The target is YcgJ, a putative methyltransferase from Alphaproteobacteria, possibly just one domain of it: MTADATFWDRIAVKYAARPIKDMTAYEKTMARTRAWLGAQDNVLELGCGSGSTALLLAPDLGKITATDISGGMIAIGKEKAAAQGASNIEFMQATTHDPRLLPESYDTVLAFNLLHLIEDLDQSLSRVHTLLRPGGLFISKTVCLGNALHFKAMVWVMQKFGRAPFVRFMDVPELEAALGSKGFEIVETGNYPAKPISRFIVARKI

The starting design is a 79-residue minibinder: DDDDEKLEKLEAFEIAYNILKKYLKKEGYKDVDSLEEPTVENLYKIIELMAIFDEFNDFMWLLYDGFEDAIEEYEKLKQ

The site includes a largely hydrophobic helical stretch of the target from L149 to F161, a patch formed by H116, L117, V143 and V167, the aromatics F7, W8 and Y15, and a loop around P196. Structures and outcomes here are all computed, so no statement about binding rests on experiment. Each variant alters the baseline, meaning the best binder so far.

## Variant 1

Q: What does A16V-sized bulk beside a new polar residue do, as in A16→V/L20→N on binder helix 1?

A: Predicted affinity falls sharply. A16 rests against target A153, and valine also reaches M154 and V157. L20 leans on target H150, which asparagine only grazes. Crowding at 16 or lost hydrophobic contact at 20 could be responsible.

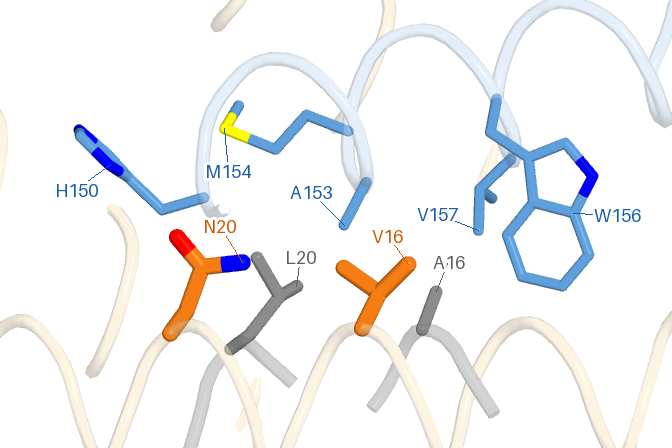
A16→V/L20→N near target H150, A153, M154 and V157, with old side chains gray, new ones orange and target residues blue. The close-ups each come from a single predicted structure, whose polar contacts are dashed; some don't hold up in repeat predictions, and the text doesn't count them.

## Variant 2

Q: How does A12→M/Y23→G/F59→L/F67→W fare, across helices 1 and 3?

A: It ranks far lower. Binder F59 sits against target H116, L117, V143 and V167, whereas leucine meets only L145, and G23 nearly lets go of target H150. Binder M12 gains neighbours and W67 keeps the old ones, so the removed rings are plausible, though unisolated, causes.

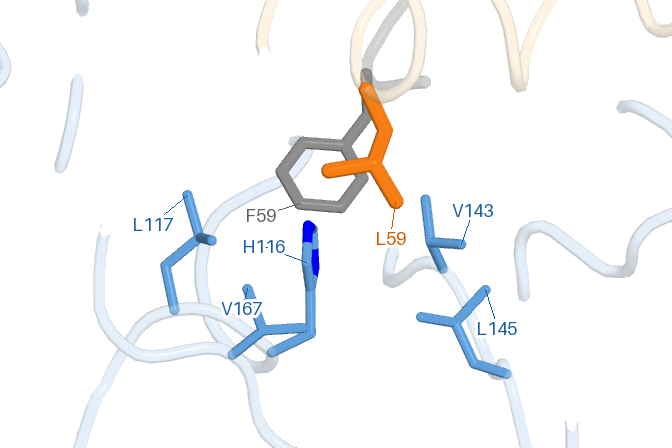
F59→L among target H116, L117, V143, L145 and V167.

## Variant 3

Q: What about F56→G/D69→E, in the binder's loop and helix 3?

A: This is predicted to bind better, and becomes the baseline. Glycine gives up F56's contact with target F151. The longer E69 stays against target R163 and adds a salt bridge to R10. That charge pair may help, as may a more flexible loop.

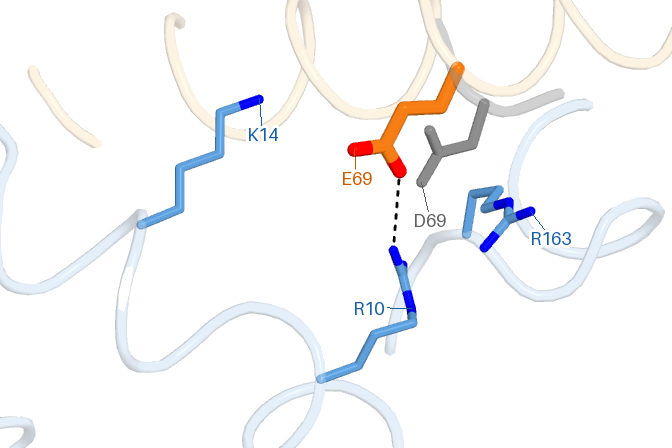
D69→E with target R10, K14 and R163.

## Variant 4

Q: Where does E8→D/A16→N/D58→S/A70→K land?

A: It brings a large predicted loss. The binder cannot be placed reliably, so only the old contacts offer clues. D58 hydrogen-bonds to the backbone of target K21, while the two alanines face target A153 and F161, nonpolar surfaces that may disfavor larger polar groups.

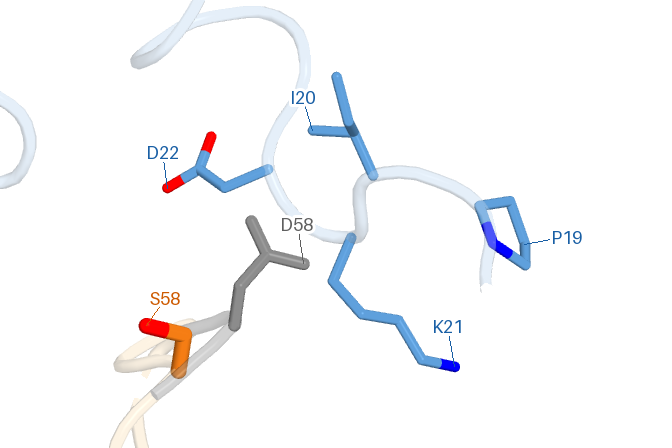
D58→S, laid onto the baseline's pose, near target P19, I20, K21 and D22.

## Variant 5

Q: Does L20→F/E69→I help or hurt?

A: Predicted affinity falls. Binder F20 touches target H150 and M154, just as leucine does. I69 lies against target R10 but cannot form the salt bridge, and it leaves R163. An acid probably suits these arginines better.

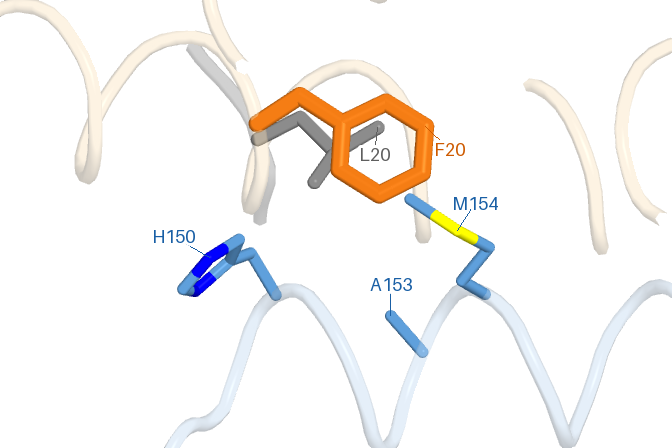
L20→F beside target H150, A153 and M154.

## Variant 6

Q: What follows from I19→W/M50→I/M60→I/A70→W, spanning all three helices?

A: It is predicted to bind far worse, and no dependable arrangement emerges. In the baseline, I19 meets target L149 and A153, and A70 meets target F161; tryptophans may overfill both spots. Stiffer isoleucines also replace the methionines lying against target H150 and F151.

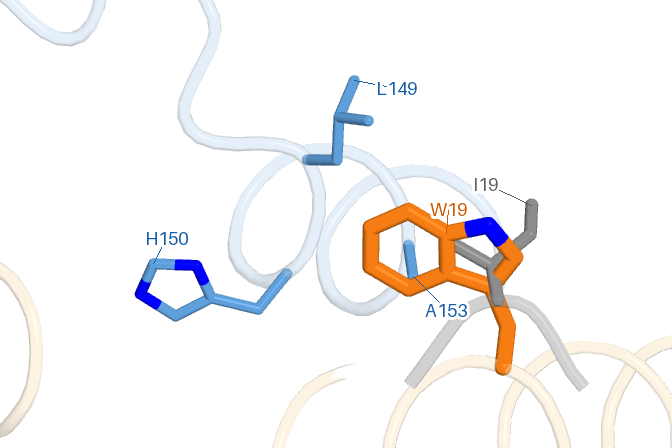
I19→W with target L149, H150 and A153.

## Variant 7

Q: How does I19→P/D54→F compare?

A: It ranks lower. Proline, which tends to disrupt helices, loses I19's hold on target L149 and A153. In the binder's loop, F54 trades aspartate's hydrogen bond to target H150 for contact with F151 and P196. Either substitution could account for the loss.

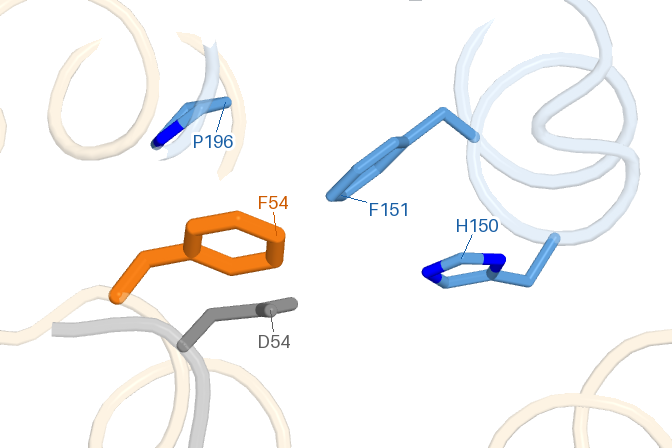
D54→F near target H150, F151 and P196.

## Variant 8

Q: And L20→M/M50→Y/D54→F/N57→I?

A: The predicted loss is large. Binder Y50 adds target M154, and I57 adds target P193. However, M20 only brushes target H150 and M154, and F54 again lacks the hydrogen bond to that histidine. The extra nonpolar contact apparently fails to compensate.

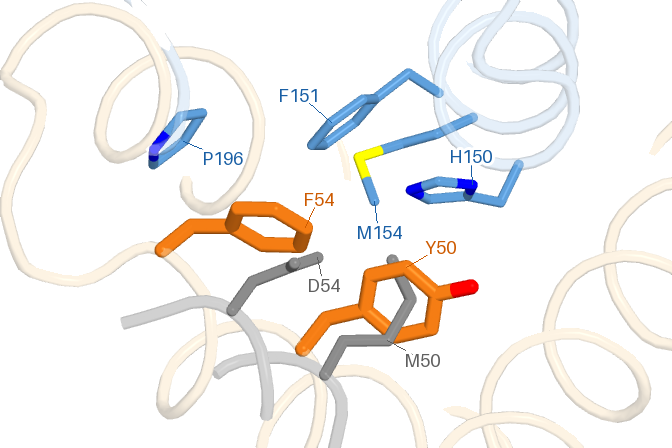
M50→Y/D54→F with target H150, F151, M154 and P196.

## Variant 9

Q: What happens with A12→K/M60→V/L62→M/D65→E?

A: Predicted affinity is about level, and the baseline stays. Binder E65 preserves the salt bridge to target R18, and K12 keeps target W156 while adding K160. V60 retains only target F151, and M62 exchanges target F7 for Y15. Small gains and losses may cancel.

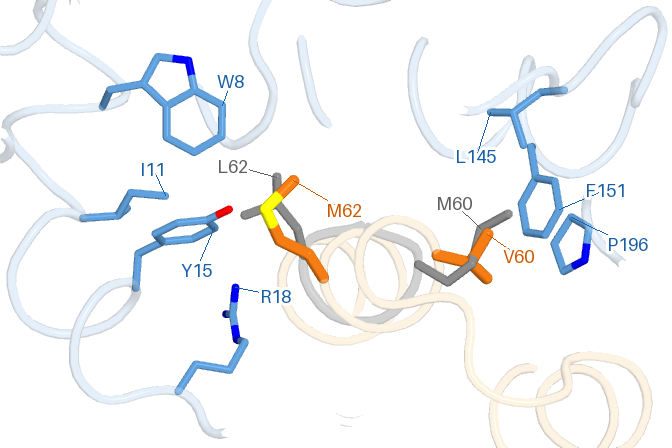
L62→M/M60→V with target W8, Y15, L145, F151 and P196.

## Variant 10

Q: What do two tryptophans, N57→W/E69→W, do?

A: The variant is predicted to bind worse. Binder W57 extends from target P196 to V143, L145 and F151, and hydrogen-bonds to the proline's backbone. W69, though, forfeits the salt bridge to target R10. As with I69, losing the acid may outweigh gains elsewhere.

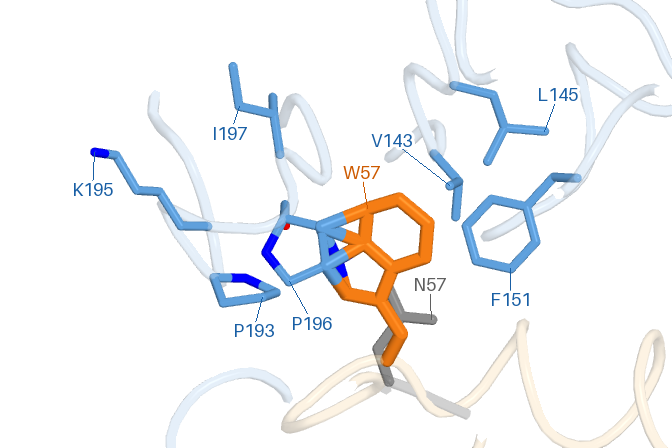
N57→W among target V143, L145, F151 and P196.

## Variant 11

Q: Where does L10→I/L20→M/E68→R/A70→T rank?

A: Higher, and all four substitutions carry forward. Binder positions 10 and 68 have no persistent target contact before or after, M20 keeps target H150, and T70 keeps target F161. These contacts explain little, although elsewhere binder E69 gains a salt bridge to target K14.

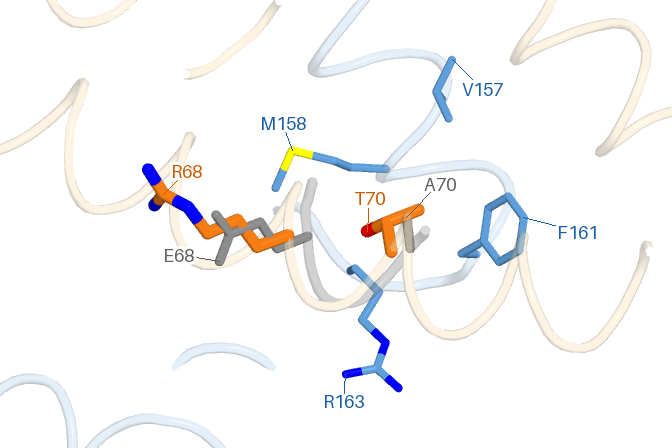
A70→T/E68→R with target V157, M158, F161 and R163.

## Variant 12

Q: What is the effect of Y23→H/E55→D?

A: The ranking hardly moves, so the baseline holds. Binder H23 adds a hydrogen bond to target H150, which tyrosine simply rests against, and D55 remains peripheral. Binder N57 slips off target P196, perhaps offsetting the new bond.

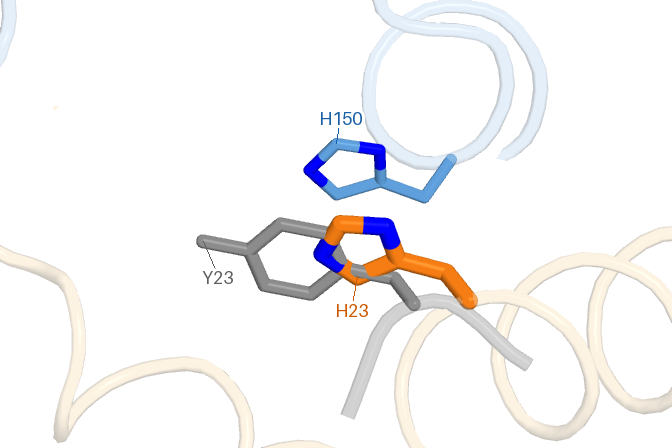
Y23→H beside target H150.

## Variant 13

Q: How does helix 3 respond to M60→L/L63→D/D65→P/F67→M?

A: Predicted affinity falls steeply. Binder L63 lies on target V155, but aspartate pairs with R18 instead, while P65 loses its own bridge to that arginine. Position 60 moves from target F151 to Y15, M67 drops target V157, and binder F59 leaves target H116 and L117. A charge on the hydrophobic face and a proline probably displace the helix.

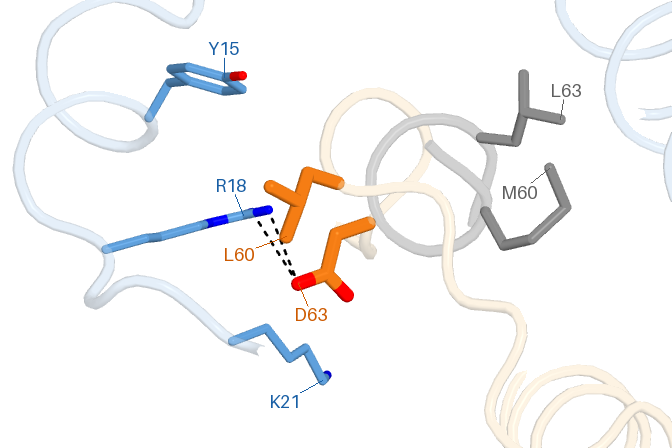
M60→L/L63→D, with the old binder laid onto the new pose, near target Y15, R18 and K21.

## Variant 14

Q: What comes of D54→Y/F59→W/M60→I/F67→M?

A: It ranks far lower. Binder W59 hydrogen-bonds to target H116 but swaps L117 for L145. Y54 bonds to target H150, I60 adds target P196, and M67 keeps phenylalanine's partners. The contacts do not explain the drop, though tryptophan may fit position 59 poorly.

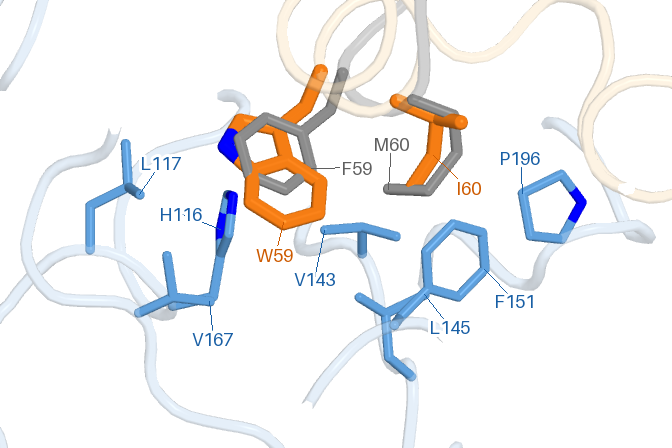
F59→W/M60→I with target H116, L117, L145, F151 and P196.

## Variant 15

Q: Which way does M20→W/E55→A go?

A: It gives a predicted loss. Binder W20 spreads from target H150 to A153, M154 and V157 and bonds to the histidine's backbone, while binder F67 loses target V157. The big ring may crowd its neighbours. Position 55 sheds a charge but only skims target P196 either way.

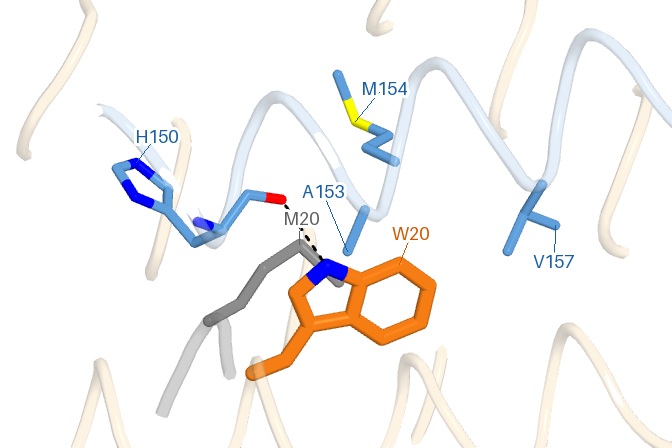
M20→W against target H150, A153, M154 and V157.

## Variant 16

Q: How about Y23→D/L62→F, in helices 1 and 3?

A: Predicted affinity rises, and both substitutions are kept. Where tyrosine only leans on target H150, D23 hydrogen-bonds to its side chain and to the backbone of target L149 and H150, plausibly capping that helix. Binder F62 keeps target W8, I11 and Y15 and adds F7, placing a ring among aromatics. Either or both may supply the gain.

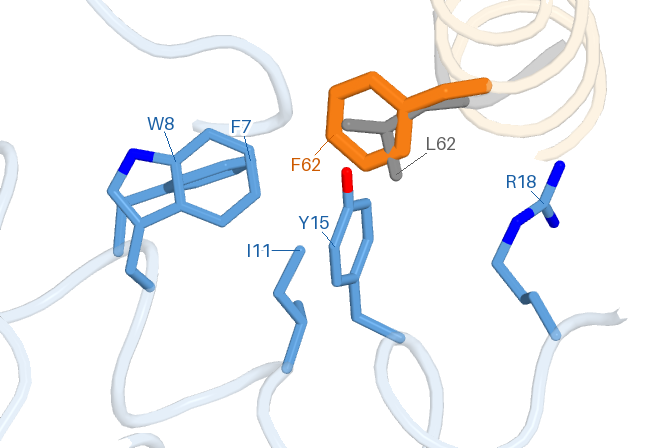
L62→F among target F7, W8, I11 and Y15.

## What the target wants

The best design is variant 16, which carries L10→I/L20→M/Y23→D/F56→G/L62→F/E68→R/D69→E/A70→T and ranks far higher than the start: DDDDEKLEKIEAFEIAYNIMKKDLKKEGYKDVDSLEEPTVENLYKIIELMAIFDEGNDFMWFLYDGFRETIEEYEKLKQ

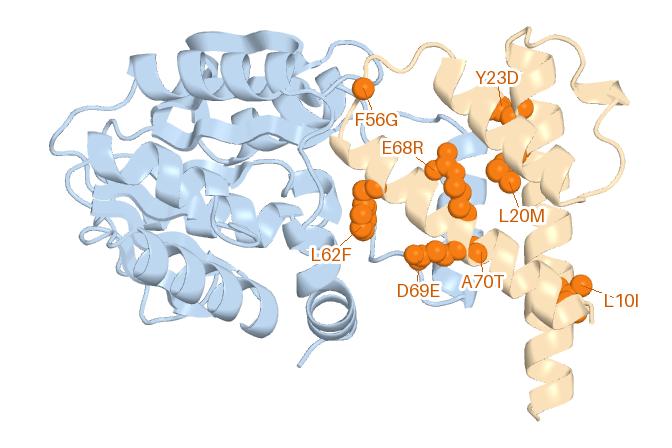
The final complex, with the target pale blue, the binder pale orange and side chains that differ from the start as orange spheres.

The predictions favor a hydrophobic face against the target's L149–F161 stretch, supplied by binder F13, A16, I19, M20, M50, L63 and F67. They favor phenylalanine at binder 59 for the patch around target H116, and the best design has another at 62 for the target's aromatic cluster.

Around that core, the favored binder residues are acids: D23 at target L149 and H150, D58 at the backbone of target K21, aspartate or glutamate at 65 for target R18, and E69 and E73 near target R163.

Variants predicted to bind worse include those with larger residues at binder 16, aromatics at 20 or 54, a resized side chain at 59, a charge at 63, a nonpolar residue at 69, or proline in a helix. Since every variant combines substitutions, each of these preferences is an inference. Extra contacts alone do not reliably raise predicted affinity.